# Fitting a minibinder to the loops of a NUDIX domain

The site on this bacterial NUDIX domain-containing protein is a chemical patchwork. Loops and short stretches of strand mix charged side chains with prolines, small hydrophobic patches and exposed backbone. A binder has to cover the greasy parts while replacing the hydrogen bonds that polar groups would otherwise make with water.

The target's sequence: MLRIRSVEQVKTVEVVVRGILVHKDRILLTHKKGATNTFLPGGHIDFGEPARTALTREIKEELGVTVEVKDFLGVVEHSWEDEKGLNHEINLIFRMECEDLYAPKAPVPHESHLEFLWQRVDDLTSVKLEPSALIELLPRWLRQKPNTGWGSTVE

The starting 88-residue minibinder: NKQEIKDIAESFRQALKNGGSHLGFHPNITWETYFGDEVETPEEKELGKKAFELFLEYRAAVEEGSPEAKELEKQINETFDELIALAQ

Predicted structure:
């Protein structure tokens, strides 16, 4: 009797860029409508795309504005399980600036499934910021910018 | 704080142009997140909370196709006008 051979799907570690934008002690966060969590704006890096370029592109897609990508702050590894199974991503965290984005004026999203909000940096837990490591890291980075190296052969 | 309250009002008024489609969707966030420290007195806080509660009713009415949506939109704008008038 022949067994049907199953094909196991290859899982990959995703690499994403995220931006920290602060105005008047508030940080710009986003979430999918109806979700209980929040996250930093950003998204996946395309093949061949420099990480900083990816962040600028993602913000333009999500908010219709051009940000200036500044210091690299660090990396947050994140894993979670959802209906599609286990997920694993590496988050590259940059500071960014944009004069057109300022608290407390909620930005109008260019992607209809998202909402953006200005959350107090001293209360990231109430909005379930993910990856949860950021809840402690963000205030620390904002008080004392880390001396974190960034190198690239594709910029 | 009057300019900041005007900015908050503009956020909600922009949302009224699209049926409330981009604000107020986080299930655990209350009106305080949107109005923050910008509403200081008890009267300002009451108006901010009222505006947010009306906005949620408005969005539900739009989703249902209810004729109440038009009256709710009017009440939201009036509430923001009152809040702006109180602001320093």
């Amino acid at each position: 009797m022949l067994r049907i051979r199953s094909v196991e799907q290859v899982k990959t570690v995703e690499v994403v860029v995220r931006g920290i934008l602060v105005h008047k002690d508030r940080i710009l966060l986003t979430h999918k409508k109806g979700a209980t969590n929040t996250f930093l704006p950003g998204g996946h890096i395309d093949f061949g795309e420099p990480a900083r370029t990816a962040l600028t592109r993602e913000i333009k897609e999500e908010l219709g504005v051009t940000v200036e990508v500044k210091d690299f702050l660090g990396v947050v590894e994140h894993s979670w399980e959802d209906e599609k199974g286990l997920n694993h991503e590496i988050n590259l965290i940059f500071r960014m600036e944009c004069e057109d984005l300022y608290a407390p004026k909620a930005p109008v999203p260019h992607e209809s499934h998202l909402e953006f909000l200005w959350q107090r940096v001293d209360d990231l837990t109430s909005v379930k910021l993910e990856p949860s490591a950021l809840i402690e890291l963000l205030p620390r980075w904002l008080r004392q910018k880390p001396n974190t190296g960034w190198g690239s052969t594709v910029e | 704080n009057k300019q900041e309250i005007k900015d908050i009002a503009e956020s909600f008024r922009q949302a009224l142009k699209n049926g409330g489609s981009h604000l107020g969707f986080h299930p655990n966030i209350t009106w305080e997140t949107y109005f923050g420290d910008e509403v200081e007195t008890p009267e300002e806080k009451e108006l901010g909370k009222k505006a947010f509660e009306l906005f949620l009713e408005y969005r539900a009415a739009v989703e249902e196709g209810s004729p109440e949506a038009k009256e709710l939109e009017k009440q939201i704008n009036e509430t923001f006008d009152e809040l702006i008038a109180l602001a320093q």

All structures and binding effects here come from computation, and none has been measured. Each variant is built on, and compared with, the best design so far, which we call the template. Mutations always belong to the binder.

## The first helix and the loop that follows

Would S11N+S21L+N28Y+E38N change how the binder holds its target? Ser11 hydrogen-bonds to the target's Ala106 backbone, and Ser21's backbone bonds to its Lys33. Asn28 and Glu38 only graze the surface.

Yes, predicted binding is far weaker, and the template stays. The variant finds no reliable placement, so there are no new contacts to explain the loss.

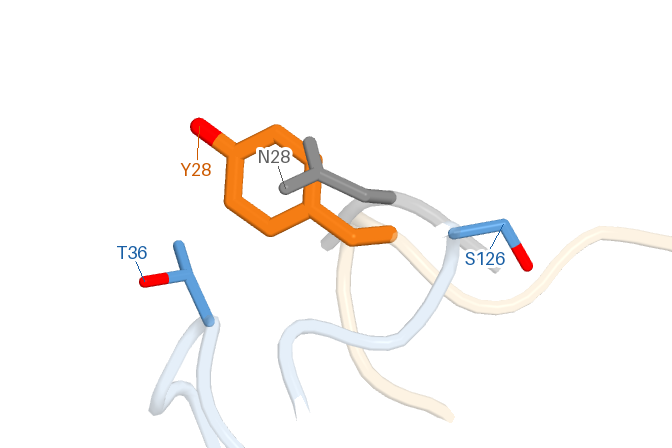
N28Y near the target's Thr36 and Ser126, overlaid on the template's pose, with the old side chain gray, the new one orange and target residues blue. Dashes in these pictures mark polar contacts in a single prediction; the description keeps to bonds found in a majority of the models.

Would you expect E10K+H22F+L23R+F25Y to loosen the hold? His22 rests on the target's Val108 and Pro109. Phe25 lies against its Lys33 and makes backbone hydrogen bonds to its Gly34 and Glu115, while Glu10 and Leu23 make little contact.

Yes, the predicted hold loosens greatly, and the docking becomes uncertain. Three loop mutations add bulk, which may crowd this stretch.

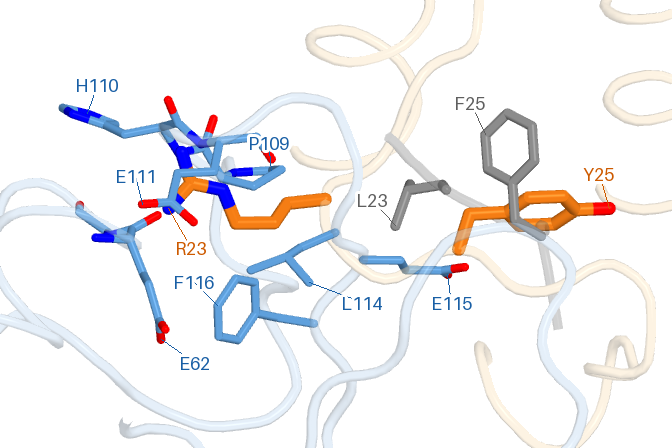
L23R+F25Y on the template's pose, with target residues including Pro109, Glu111 and Glu115.

Is D7Q+F25Q+I29T+E38Y worth making? Asp7 sits on the target's Pro104, which Glu38 skims. Phe25 leans on the target's Lys33, and Ile29 covers its Leu117 and Val127.

Probably, yes. A gain is predicted, and this becomes the template. Gln7 reaches the target's Tyr102 as well as Pro104, and Tyr38 packs on that proline while hydrogen-bonding to the target's Arg26. Gln25 keeps the Lys33 contact and the backbone bond to Glu115, though Thr29 gives up most of its predecessor's packing. Elsewhere, Ser21, His26 and Asn28 gain hydrogen bonds. Tyrosine plausibly suits a spot that offers both a proline ring and a polar partner, but no mutation can be credited alone.

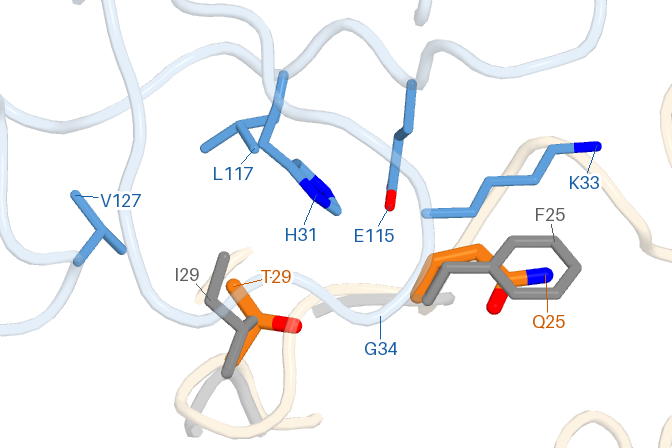
F25Q+I29T beside the target's Lys33, Glu115, Leu117 and Val127.

Which way does G24A+Q25F move binding? Both original residues hydrogen-bond through their backbones to the target's Glu115, and Gln25 also lies along its Lys33.

Sharply downward, in the prediction, so both mutations are dropped. Ala24 now merely presses on Glu115, and Phe25 hardly reaches it. The binder also loses Ser21's bonds to Lys33 and His26's bond to Glu115. Since phenylalanine at 25 supported backbone bonding in the starting design, alanine is the likelier culprit: the loop may need the tight fit or unusual backbone angles that glycine allows.

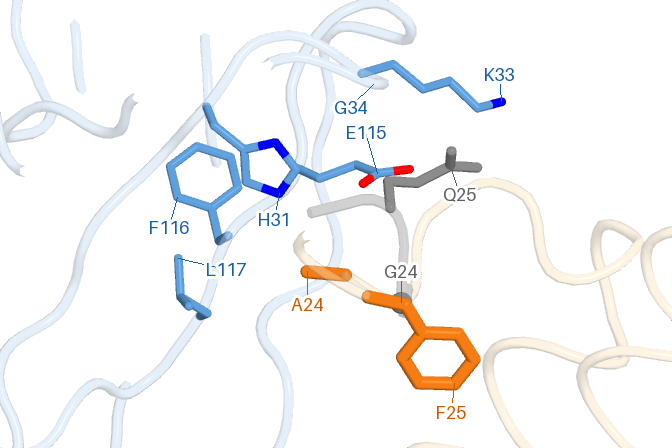
G24A+Q25F among the target's His31, Lys33, Gly34 and Glu115.

## Around the rim of the site

Does Q14R+N28D outperform the template? Gln14 lies on the target's Val108, and Asn28 hydrogen-bonds to the backbone of its Ser126.

No, it is predicted to underperform badly, with no dependable pose. Placing charges beside a valine and a backbone group may cost more in lost hydration than it returns.

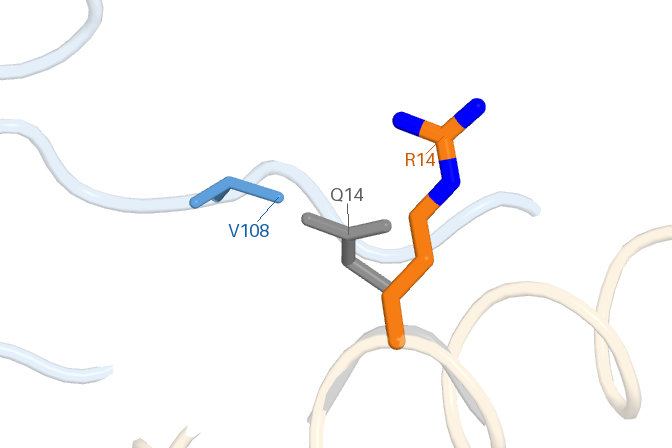
Q14R beside the target's Val108, overlaid on the template's pose.

Would E4D+Q7N+P27I+Y34M bind any differently? Glu4 forms a salt bridge with the target's Lys24, and Gln7 spans its Tyr102 and Pro104. Pro27 touches the target's Thr36, and Tyr34 hydrogen-bonds to its Glu115.

Yes, modelled binding is much weaker, and the binder has no clear seat. The shortened helix side chains may fall short of their partners, and methionine cannot replace tyrosine's hydroxyl.

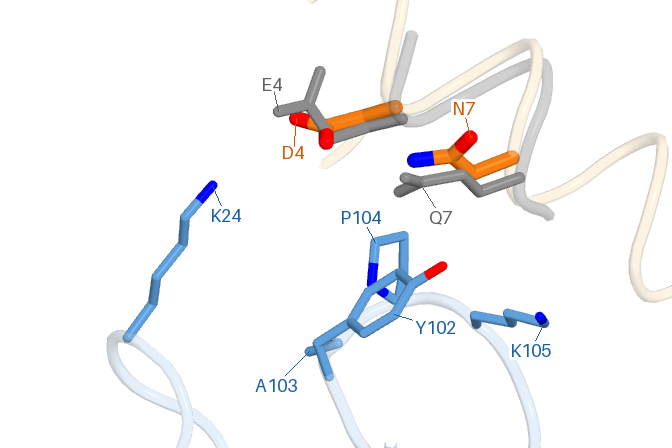
E4D+Q7N on the template's pose, near the target's Lys24, Tyr102 and Pro104.

## The loop's contacts and its helical neighbors

Should S21Q+H26R+P27A+Y34L loosen the grip? His26 nestles among the target's His31, Thr36 and Val127, hydrogen-bonding to the backbones of the last two. Ser21, Pro27 and Tyr34 engage the target's Lys33, Thr36 and Glu115, respectively.

Yes, the computed grip is far looser, and no trustworthy complex emerges. Long, charged arginine may fit poorly in histidine's niche, although any of the four could contribute.

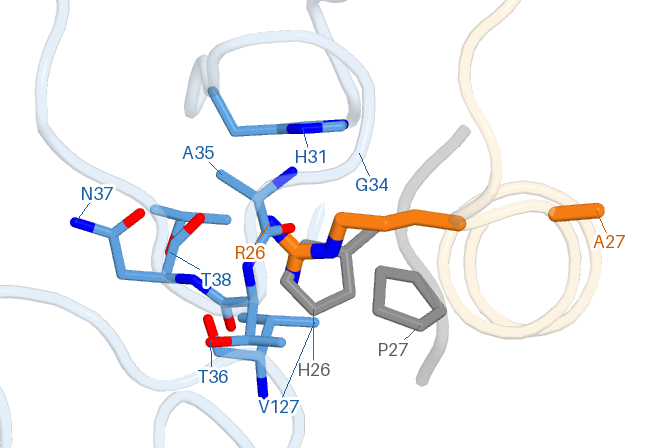
H26R+P27A on the template's pose, near the target's His31, Thr36 and Val127.

Is S11T+L23M worth making? Ser11 and Leu23 both sit against the target's Ala106, with the serine hydrogen-bonding to its backbone.

Probably not. Binding is predicted to fall, and the template stands. Thr11 still touches Ala106 but without the hydrogen bond, while Met23 only brushes it. Threonine's extra methyl may be awkward here, or flexible methionine may fill the space less well than leucine.

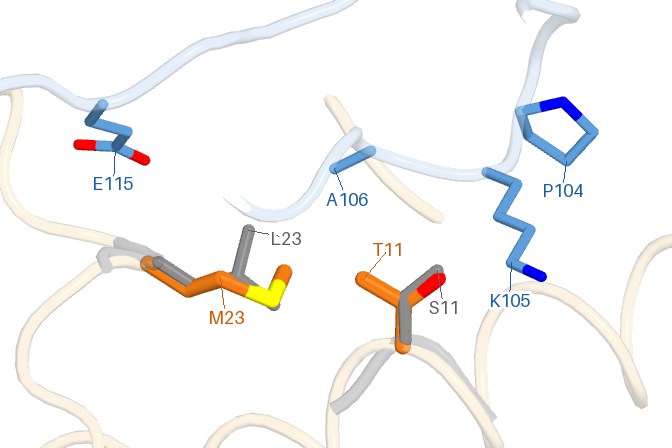
S11T+L23M near the target's Pro104, Lys105, Ala106 and Glu115.

## Charged partners and the proline patch

In which direction does E4L+L23G+D37E+Y38F push binding? Glu4 pairs with the target's Lys24, and Asp37 with its Arg26 and Arg120. Leu23 covers the target's Ala106, while Tyr38 bonds to its Arg26 and rests on its Pro104.

Steeply down, by prediction, leaving the binder's position unresolved. The variant removes a charge, a hydrophobic side chain and a hydroxyl together, and each loss could matter.

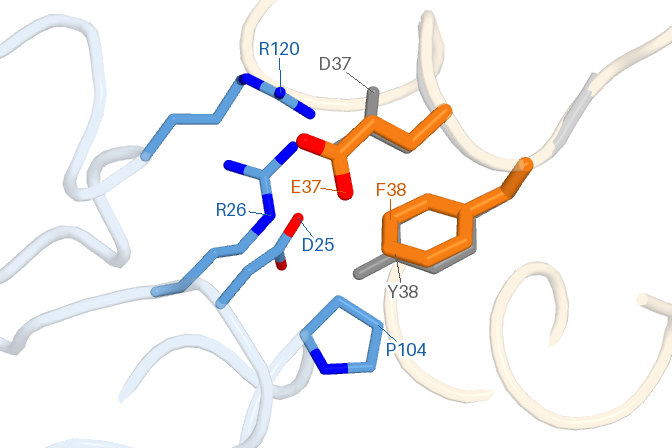
D37E+Y38F on the template's pose, with the target's Asp25, Arg26, Pro104 and Arg120.

Does L23N+Y38W beat the template? Leu23 provides nonpolar contact with the target's Ala106, and Tyr38 links its Arg26 and Pro104.

No, it is predicted to bind much less well. Asn23 makes only glancing contacts, and Trp38 lies against Arg26 and Pro104 without the hydrogen bond. The binder also loses Ser11's bond to Ala106 and Ser21's backbone bond to Lys33. A larger ring apparently cannot make up for the missing hydroxyl and leucine packing.

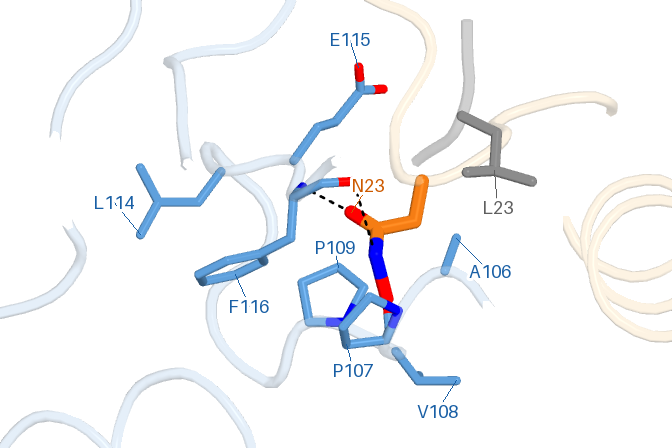
L23N among target residues including Ala106, Glu115 and Phe116.

Would E4A+D37N make a difference? Glu4 forms a salt bridge to the target's Lys24 and touches its Pro104, while Asp37 pairs with its Arg26 and Arg120.

Yes, expected binding is far weaker, with no convincing docked structure. Both mutations remove negative charges facing basic residues, which suggests that at least one pairing matters.

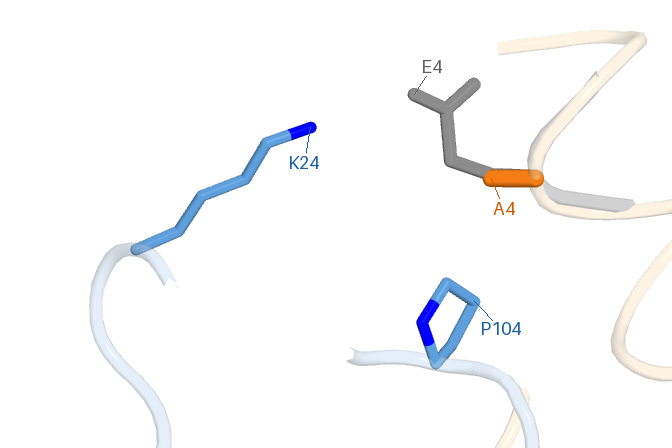
E4A on the template's pose, beside the target's Lys24 and Pro104.

Would you expect H26N+Y38P to weaken the hold? His26 fits against the target's His31, Thr36 and Val127, and Tyr38 against its Arg26 and Pro104.

Yes, the predicted hold weakens greatly, and the placement is uncertain. Asparagine retains hydrogen-bonding groups but lacks a ring to pack with, while proline may distort the backbone besides removing tyrosine's contacts.

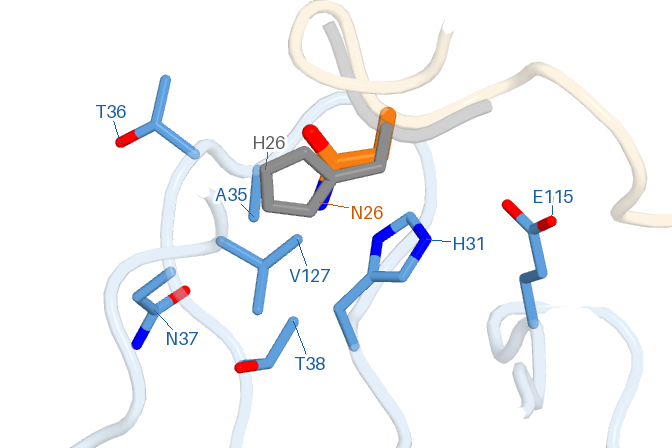
H26N on the template's pose, near the target's His31, Thr36 and Val127.

## The helix face and the loop's flanks

Is S11G+N28I worth making? Ser11 and Asn28 hydrogen-bond to the target's backbone at Ala106 and Ser126, respectively.

Probably, yes. Binding is predicted to improve, and this becomes the template. Gly11 hardly contacts the target, while Ile28 packs on its Lys128, presumably along the hydrocarbon stem. The binder's Pro27, Tyr34 and Tyr38 gain packing on the target's Gly34, Leu117 and Arg26, though His26 loses its packing on Val127.

Neither of the lost hydrogen bonds is evidently essential. Removing the serine side chain may let the surfaces settle together, but its effect cannot be separated from the isoleucine's.

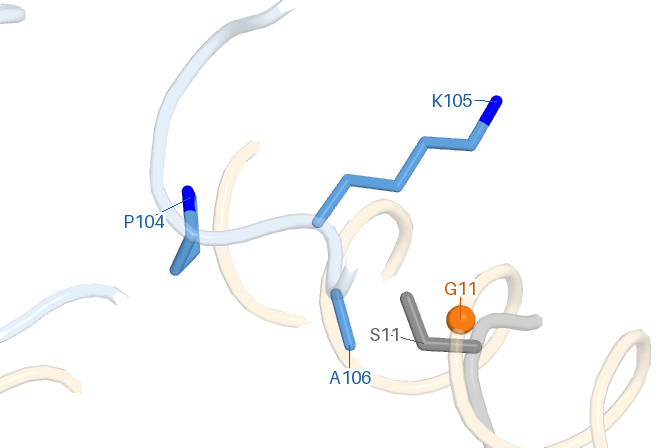
S11G next to the target's Pro104, Lys105 and Ala106.

Which way does E10A+S21F take binding? In this template, Glu10 lies along the target's Lys105 and forms a salt bridge with it. Ser21's backbone bonds to the target's Lys33.

Downward, the prediction says, so neither mutation is kept. Ala10 scarcely reaches Lys105, and Phe21 lies on the target's Ser112 instead of bonding to Lys33. Gln25 loses its backbone bond to the target's Gly34, and His26 trades the target's Thr36 backbone for that of Asn37. The bulky ring may shift the loop, compounding the lost charge pair.

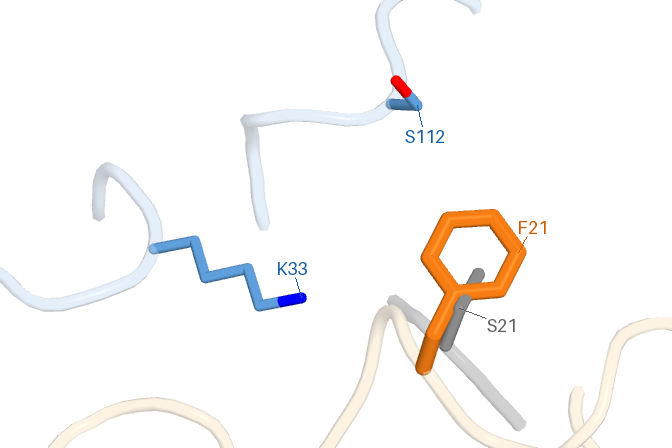
S21F with the target's Lys33 and Ser112.

Does H22N+Q25A+D37E+Y38V outperform the template? His22 covers the target's Val108 and Pro109, and Gln25 engages its Lys33, Gly34 and Glu115. Asp37 and Tyr38 both hold the target's Arg26, though the aspartate also sits near its like-charged Asp25.

No, it is predicted to do far worse and yields no credible pose. Three side chains shrink, probably sacrificing packing in several places.

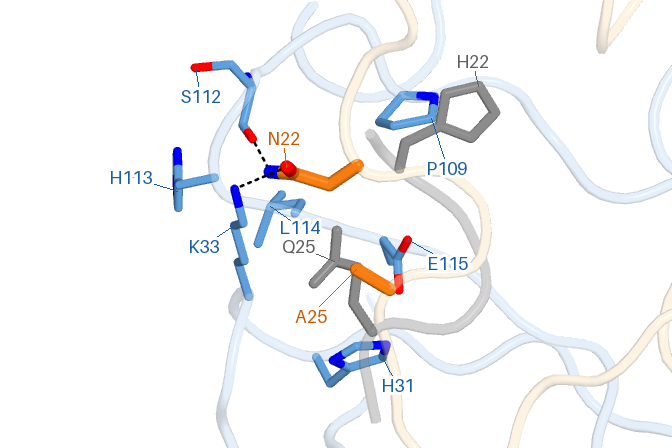
H22N+Q25A on the template's pose, with target residues including Lys33, Pro109 and Glu115.

## What this target wants

The best design carries D7Q+S11G+F25Q+N28I+I29T+E38Y. It has a confidently modelled interface and is predicted to bind far better than the starting design.

Its sequence: NKQEIKQIAEGFRQALKNGGSHLGQHPITTWETYFGDYVETPEEKELGKKAFELFLEYRAAVEEGSPEAKELEKQINETFDELIALAQ

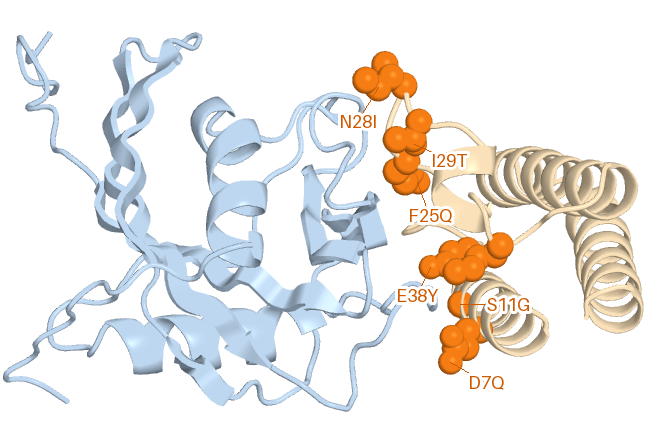
The final complex, with the target pale blue, the binder pale orange and side chains that differ from the start shown as orange spheres.

Because every variant combines mutations, preferences at single positions remain inferences. The predictions favor a binder loop whose backbone bonds to the target's Lys33, Gly34 and Glu115, with compact Ser21, Gly24 and polar Gln25. Around these, they favor His22 over the target's Val108 and Pro109, Leu23 on its Ala106, His26 and Pro27 at its Thr36, and nonpolar Ile28 against its Lys128.

On the first helix, they favor acidic Glu4 and Glu10 opposite the target's Lys24 and Lys105, glutamine at 7 over its Pro104, and minimal bulk at 11. Farther along the binder, Tyr34 and Tyr38 each combine ring packing with a hydrogen bond, to the target's Glu115 and Arg26 respectively, and Asp37 supplies a negative charge for that arginine.

The changes to avoid, on these predictions, are added bulk at binder positions 21 to 24, replacing His26, neutralizing the acidic residues that form salt bridges, and giving up either interface tyrosine's hydroxyl.